# Side-chain swaps in a nanobody against an antitoxin SocA-like Panacea domain-containing protein

The target is an antitoxin SocA-like Panacea domain-containing protein from Bifidobacteriaceae.

Target sequence: MTTALELANLFIKAHGYDLILNNVRLNTLVYWAQVESFRIWQKPVFTDHVEAWLMGPVALEVFQAFKGYGKRRLVLPRGEIASDQLSLSLVADVMDKYGFLTTYDLVCFTQRPGSAWQLAYQQGAESQITEDLILASTDGVVQPKSQGSLAAAIEQVNRTWPNTFRILKNA

Starting nanobody, numbered sequentially along the chain: QVQLVESGGGLVQAGGSLRLSCAASGFTGDIYNMAWYRQAPGKEREWVAAIDVEWDATKYADSVKGRFTISRDNAKNTVYLQMNSLKPEDTAVYYCYVYSYRKYWGQGTQVTVSA

Here is the predicted structure of the unmutated complex.
Amino acid sequence: MTTALELANLFIKAHGYDLILNNVRLNTLVYWAQVESFRIWQKPVFTDHVEAWLMGPVALEVFQAFKGYGKRRLVLPRGEIASDQLSLSLVADVMDKYGFLTTYDLVCFTQRPGSAWQLAYQQGAESQITEDLILASTDGVVQPKSQGSLAAAIEQVNRTWPNTFRILKNA
Amino acid sequence: QVQLVESGGGLVQAGGSLRLSCAASGFTGDIYNMAWYRQAPGKEREWVAAIDVEWDATKYADSVKGRFTISRDNAKNTVYLQMNSLKPEDTAVYYCYVYSYRKYWGQGTQVTVSA
Repeated sequence: MTTALELANLFIKAHGYDLILNNVRLNTLVYWAQVESFRIWQKPVFTDHVEAWLMGPVALEVFQAFKGYGKRRLVLPRGEIASDQLSLSLVADVMDKYGFLTTYDLVCFTQRPGSAWQLAYQQGAESQITEDLILASTDGVVQPKSQGSLAAAIEQVNRTWPNTFRILKNA
Repeated sequence: QVQLVESGGGLVQAGGSLRLSCAASGFTGDIYNMAWYRQAPGKEREWVAAIDVEWDATKYADSVKGRFTISRDNAKNTVYLQMNSLKPEDTAVYYCYVYSYRKYWGQGTQVTVSA
């Protein structure tokens, strides 16, 4: 079983030079890999807990490894790198479905109404995004490429986030 | 020992302003997120505003957007809530919240807005 940090390191190794990965984008892509593992394999890729933070889903060990970088580009893995076929396949799938999104678009989509993030955040900030919440949410069925889904997510999230676009543009 | 000390609550007429403060002390680790919640009588505690420490991003509940501003002073580990254009429905006990590996709550400060 891969850890969330080992998977994050794989995202960095595979895409750190062809995509600007900041701490928020990295943690969010790691979350979507877990969701894709549930969708495709009906099993988690990692057992690390994921929490619903203000900026999005966070595995604490991934945040800790890259804290203080903020908006800065991550290009150096911090520790062991996932190399198993499941992790390689999930990174490829996540990049195909989510990698074209800007950090802002990715955050808005991840926090859209009906998302697992929203369900957990309504229970309280930094609440765990559990397997049960992911399965009860639309995260397993709605993708950014679905007609209208990204635009609706952006519209809804913009109503509550006065400075988020300003902070996340060019990130 | 971790302490969250809230101040600035009180009685104010509708249309008025108050500024809440929460001084956080005794933390040995990083503070990740700071927020304000409120609880009106007979209602569940609800989120009001939050600020992410690393990115300085802010988010607001729809009911307070445009009227309330969350901010912080990193040097003092203090979070503020500037409340303008107050309405009677803003009457509640306001709670400071800090996330630093664990969730920490203040004891609350009463805000009462008279018609």

All structures and binding effects described here are predicted by computation, not measured in the laboratory.

## Leucine in place of Ala50

Were the binder to take on leucine in place of Ala50, the predicted result would be a loss of binding. This CDR2 alanine only grazes the target's Leu54 and Tyr121. Leucine also reaches target Ala125 but packs no more firmly, and the binder's Lys65 and Lys103 lose contacts elsewhere. The extra bulk may shift the binder without filling useful space. The starting design remains the incumbent.

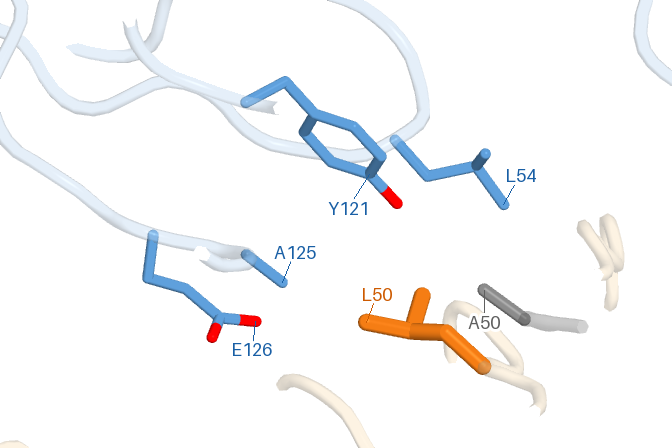
Leucine in place of Ala50 near target Leu54, Tyr121 and Ala125, with the old side chain gray, the new one orange and target residues blue. Only one of the repeated predictions is pictured each time, with dashes for its possible hydrogen bonds; the description keeps to bonds found in a majority of the models.

## Aspartate in place of Tyr32, alanine in place of Asp52

Introducing aspartate in place of Tyr32 and alanine in place of Asp52 decreases the binder's predicted affinity. In CDR1, Tyr32 lies against the target's Trp53 and Phe63 and hydrogen-bonds to its Gln64. Aspartate still touches both rings but trades the hydrogen bond for a salt bridge with target Lys67. In CDR2, position 52 moves its contact from target Met55 to Leu54. A carboxylate is probably a poorer partner for aromatic rings than tyrosine, although either swap could be responsible. Neither is kept.

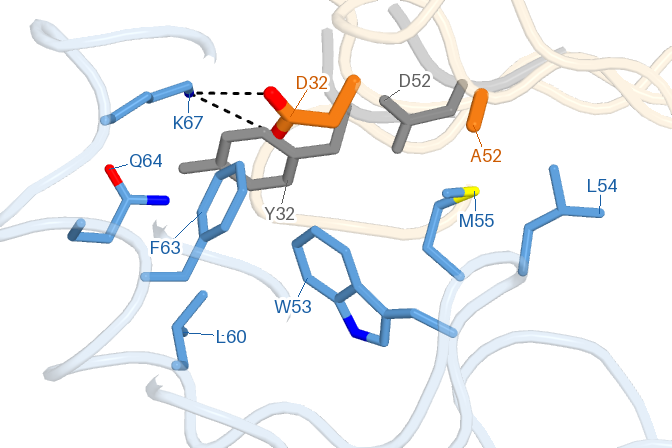
Aspartate in place of Tyr32 and alanine in place of Asp52, with target Trp53, Leu54, Met55, Phe63, Gln64 and Lys67.

## Proline in place of Asp56

Proline in place of Asp56 sharply reduces predicted affinity. The aspartate only brushes the target's Ile167, and the mutant cannot be placed reliably, so contacts do not explain the result. Proline restricts the backbone and removes its amide hydrogen, which may distort CDR2. Asp56 stays.

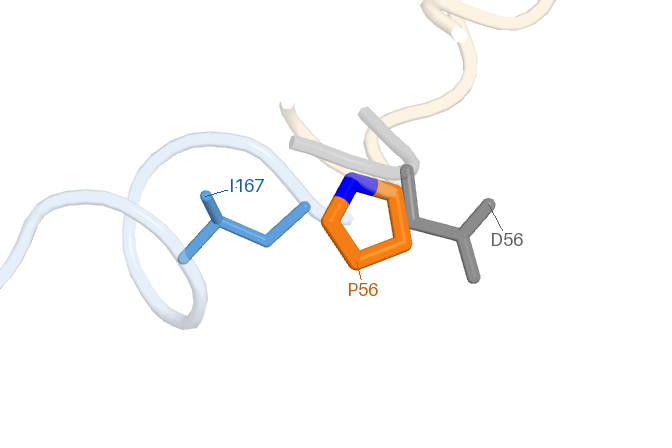
Proline in place of Asp56, laid onto the earlier design's pose beside target Ile167.

## Threonine in place of Asn33, aspartate in place of Glu54

For the mutant with threonine in place of Asn33 and aspartate in place of Glu54, predicted affinity rises relative to the incumbent. Threonine in CDR1 preserves the hydrogen bond to the target's Glu126, with less packing. In CDR2, Glu54 bonds to the backbone of target Gly68 and Gly70, whereas the shorter aspartate bonds to target Asn23 and still rests on Gly70. These contacts offer no clear reason for the gain, and neither swap can be credited alone. The double mutant becomes the incumbent.

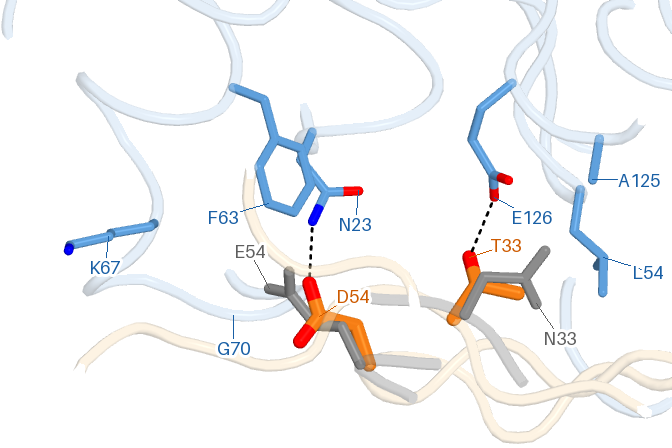
Threonine in place of Asn33 and aspartate in place of Glu54, with target Asn23, Gly70 and Glu126.

## Phenylalanine in place of Trp55

With phenylalanine in place of Trp55, the binder would be expected to suffer a large loss of binding. This CDR2 tryptophan nestles among the target's Asn22, Val24, Met55, Lys71, Ile167, Leu168 and Ala171 and hydrogen-bonds to its Asn23. Phenylalanine retains part of that packing and adds Gly70, but loses Asn22, Met55, Ala171 and the hydrogen bond. The site appears to need the larger indole ring, perhaps also its NH donor. Trp55 is retained.

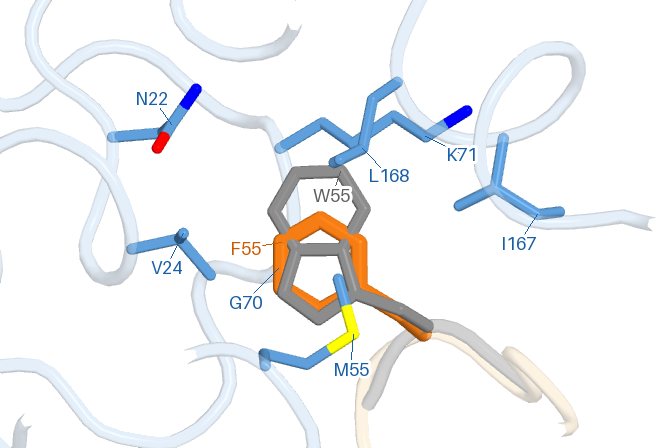
Phenylalanine in place of Trp55 among target Asn22, Val24, Met55, Lys71, Ile167 and Leu168.

## Glutamate in place of Asp56, asparagine in place of Lys59

Introducing glutamate in place of Asp56 and asparagine in place of Lys59 greatly decreases predicted affinity. Position 56 stays at the fringe of the interface. Lys59, also in CDR2, runs along the target's Leu54, Trp117 and Trp161 and hydrogen-bonds to its Gln111, while asparagine keeps only Trp161. The shorter side chain at 59 is the likelier cause, although this mutant does not separate the swaps. Both are discarded.

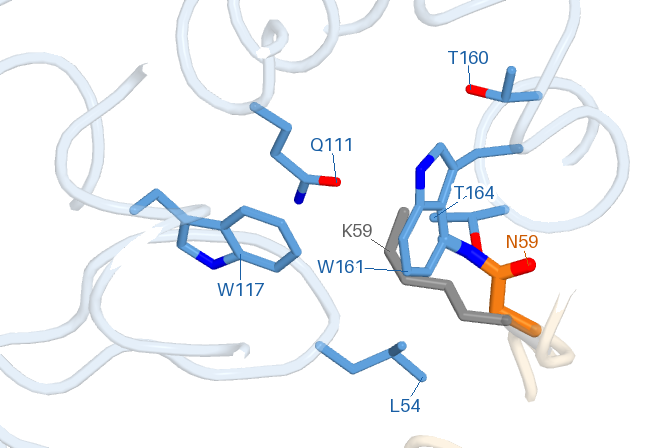
Asparagine in place of Lys59, with target Leu54, Gln111, Trp117 and Trp161.

## Aspartate in place of Lys59

Aspartate in place of Lys59 strongly reduces computed affinity. It touches the target's Leu54 and Trp161 and finds a hydrogen bond to Thr164, but reaches neither Trp117 nor Gln111. Lysine's long hydrocarbon stem and positive tip can both interact favorably with tryptophan rings, and aspartate offers neither. The incumbent stands.

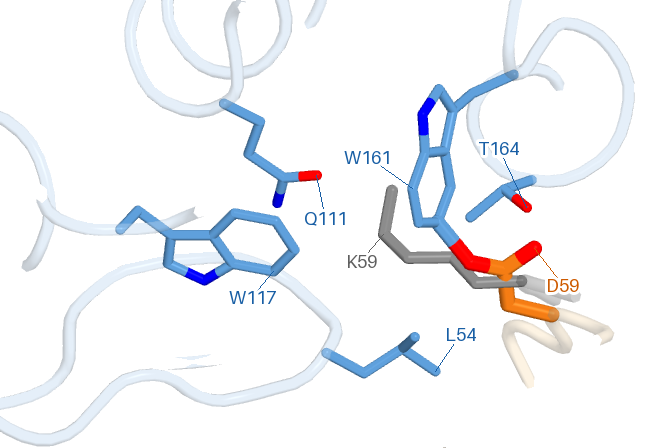
Aspartate in place of Lys59, with target Leu54, Gln111, Trp117, Trp161 and Thr164.

## Aspartate in place of Tyr99

For the mutant carrying aspartate in place of Tyr99, predicted affinity falls far below the incumbent's. This CDR3 tyrosine hydrogen-bonds to the target's Glu51 and lies against its Trp53 and Glu126. Aspartate loses the bond and the Trp53 contact and brings a negative charge close to both glutamates, so repulsion probably contributes. The swap is dropped.

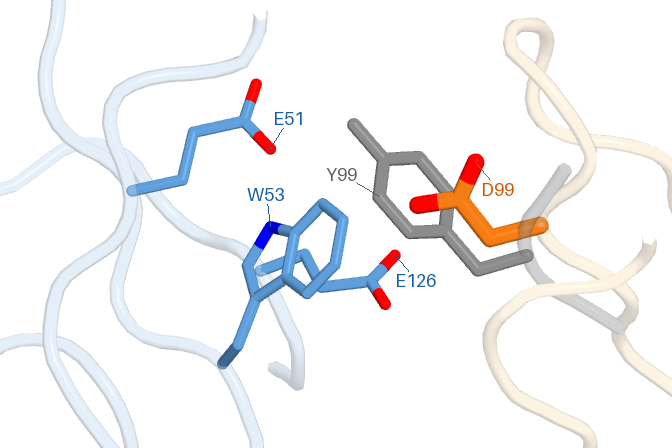
Aspartate in place of Tyr99, with target Glu51, Trp53 and Glu126.

## Glutamate in place of Lys59

Were glutamate to stand in place of Lys59, the modelled result would be weaker binding. Glutamate contacts the target's Leu54 and Trp161 and forms hydrogen bonds with its Asn163 and Thr164. Its extra length and new bonds may explain why it costs less than aspartate, but it too misses target Trp117 and Gln111. The incumbent keeps its lysine.

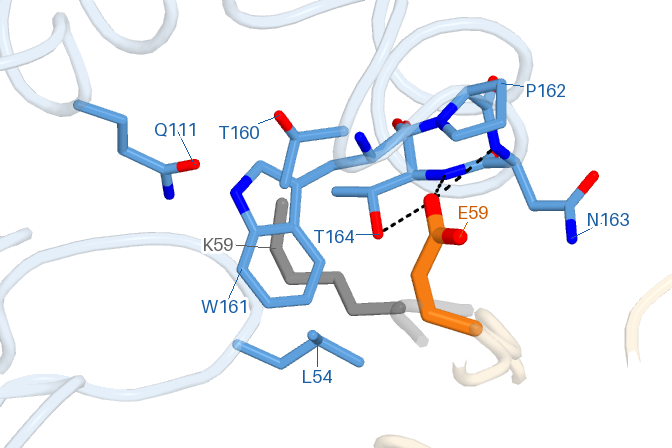
Glutamate in place of Lys59, with target Leu54, Gln111, Trp161, Asn163 and Thr164.

## Tyrosine in place of Lys59

Introducing tyrosine in place of Lys59 decreases predicted affinity severely. No dependable binding pose emerges, so new contacts cannot be assessed. A rigid, neutral ring may be unable to follow lysine's path past the target's tryptophans to Gln111. Lys59 stays.

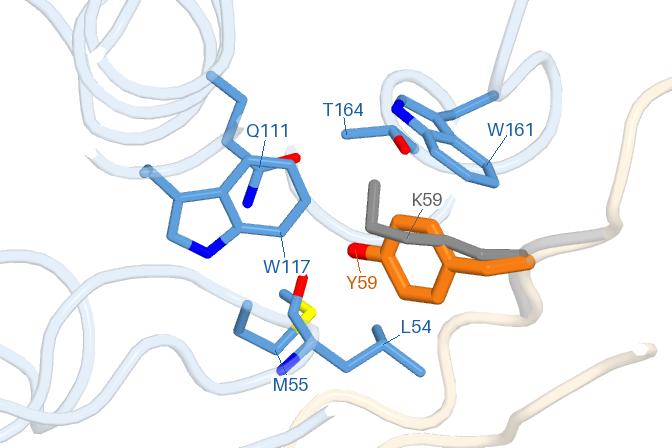
Tyrosine in place of Lys59, laid onto the earlier design's pose near target Leu54, Gln111, Trp117 and Trp161.

## Serine in place of Ala57

Serine in place of Ala57 reduces predicted affinity. The CDR2 alanine sits against the target's Met55 and Ile167, and serine keeps only Met55. A hydroxyl probably suits this nonpolar surface less well than a bare methyl group, and new contacts from the binder's Asp56 and Tyr60 do not compensate. The swap is not kept.

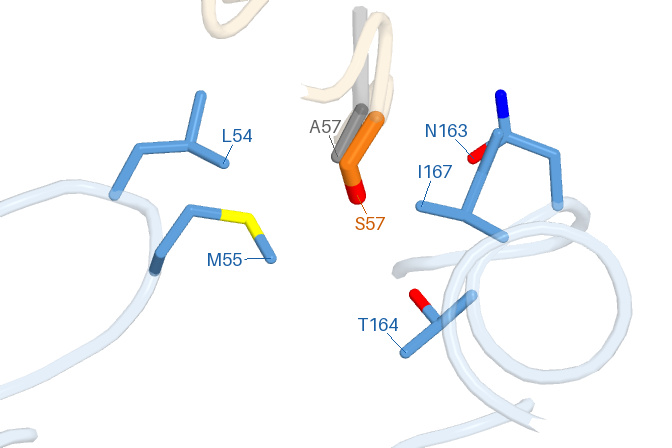
Serine in place of Ala57, with target Met55 and Ile167.

## Threonine in place of Trp55

For the mutant with threonine in place of Trp55, computed affinity falls steeply. The model cannot settle on a pose. Threonine is much too small to span the target surface from Val24 to Leu168, which fits the inference from phenylalanine that this site needs a large ring system. The incumbent is unchanged.

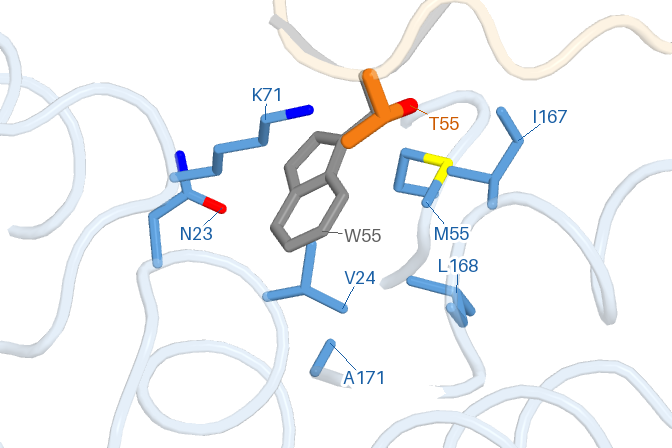
Threonine in place of Trp55, laid onto the earlier design's pose among target Asn23, Val24, Met55, Ile167 and Leu168.

## Methionine in place of Asp54

Were the binder to take on methionine in place of Asp54, the predicted result would be an improvement in binding. Methionine gives up the hydrogen bond to the target's Asn23, stays against its Gly70 and extends to its Phe63. The binder's Asp56 and Tyr60 also gain contacts, though the same ones accompanied the weaker Ser57 mutant. Nonpolar packing thus seems worth more here than the polar bonds of either acidic residue. Met54 joins Thr33 in the new incumbent.

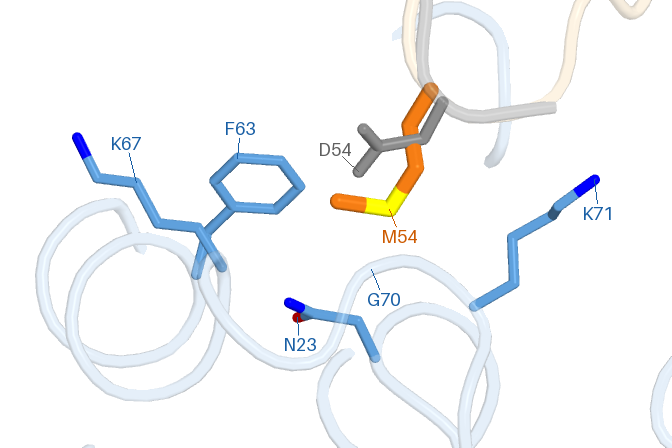
Methionine in place of Asp54, with target Asn23, Phe63 and Gly70.

## Arginine in place of Tyr99

Introducing arginine in place of Tyr99 increases predicted affinity. Arginine loses the contact with the target's Trp53 but remains against Glu126 and forms a salt bridge with Glu51, where tyrosine made a hydrogen bond. The binder's framework Tyr37 also engages target Gly124 and the Ala125 backbone. A positive charge appears to complement this acidic patch, consistent with the penalty for aspartate. Arg99 is carried forward.

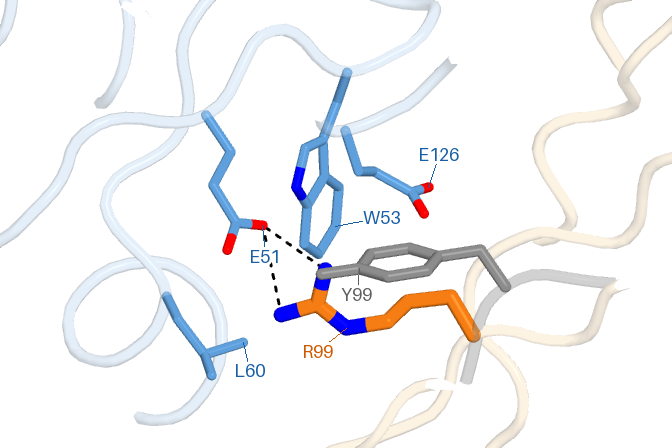
Arginine in place of Tyr99, with target Glu51, Trp53 and Glu126.

## Arginine in place of Tyr97, phenylalanine in place of Tyr101

Arginine in place of Tyr97, together with phenylalanine in place of Tyr101, reduces predicted affinity. Both positions lie in CDR3. Tyr97 packs against and hydrogen-bonds to the target's Glu126, whereas arginine forms a salt bridge with it and bonds to the Ala125 backbone. Phenylalanine preserves Tyr101's packing on target Leu60 and Gln64 but lacks the hydroxyl that bonds to Glu61. The cost may lie in that missing bond, in the lost ring at 97, or in both. Neither swap is adopted.

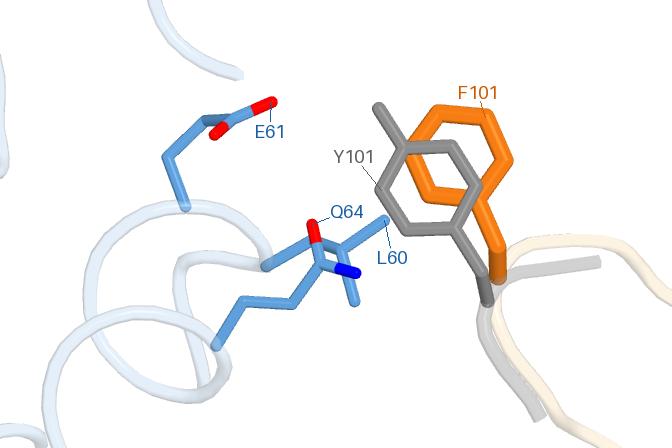
Phenylalanine in place of Tyr101, with target Leu60, Glu61 and Gln64.

## Leucine in place of Arg99

For the mutant with leucine in place of Arg99, predicted affinity falls sharply relative to the incumbent. Its position on the target is too uncertain to yield contacts. Leucine can offer target Glu51 neither arginine's salt bridge nor tyrosine's hydrogen bond, which plausibly accounts for the loss. Arg99 stays.

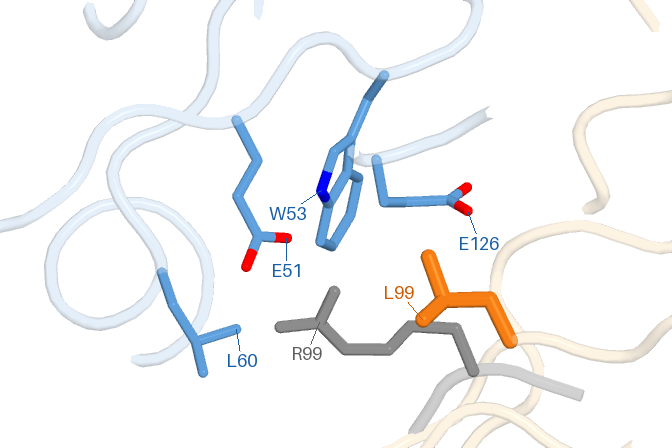
Leucine in place of Arg99, with target Glu51, Trp53, Leu60 and Glu126.

## The final design

The best design carries threonine in place of Asn33, methionine in place of Glu54 and arginine in place of Tyr99. It is predicted to bind far better than the starting nanobody, and its interface is modelled with confidence.

Final sequence: QVQLVESGGGLVQAGGSLRLSCAASGFTGDIYTMAWYRQAPGKEREWVAAIDVMWDATKYADSVKGRFTISRDNAKNTVYLQMNSLKPEDTAVYYCYVRSYRKYWGQGTQVTVSA

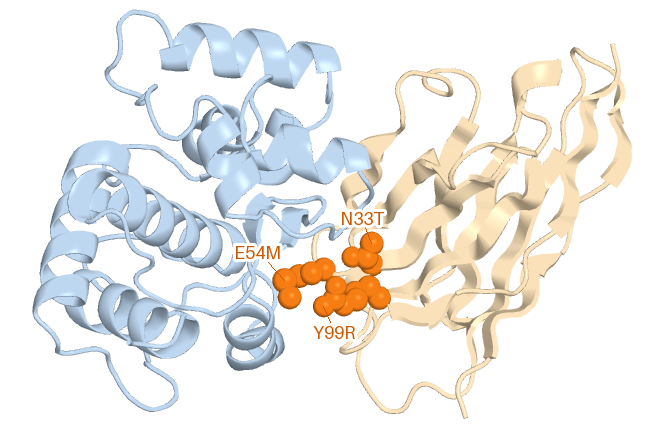
The whole final complex, with the target pale blue, the binder pale orange and side chains that differ from the start as orange spheres.

## What the target wants from a binder

In CDR2, the predictions favor tryptophan at 55 to cover the largely nonpolar site around target Val24, Met55, Ile167 and Leu168, and lysine at 59 to run past target Trp117 and Trp161 to Gln111. They also favor a flexible nonpolar side chain at 54, reaching target Phe63, and alanine at 50 and 57.

In CDR3, they favor a long hydrogen-bond donor at 99 facing target Glu51, with positively charged arginine ahead of tyrosine. The binder's Thr33 and Tyr97 bond to target Glu126, its Tyr101 to Glu61, and its Tyr32 covers target Trp53 and Phe63. These residues are reasonable to retain, although they were changed only in paired swaps.

The predictions disfavor smaller side chains at 55, acidic or bulky replacements at 59, an acidic or purely nonpolar residue at 99, and proline at 56. A new hydrogen bond or salt bridge does not by itself signal a better design, since several mutants gain one and are still predicted to bind more weakly.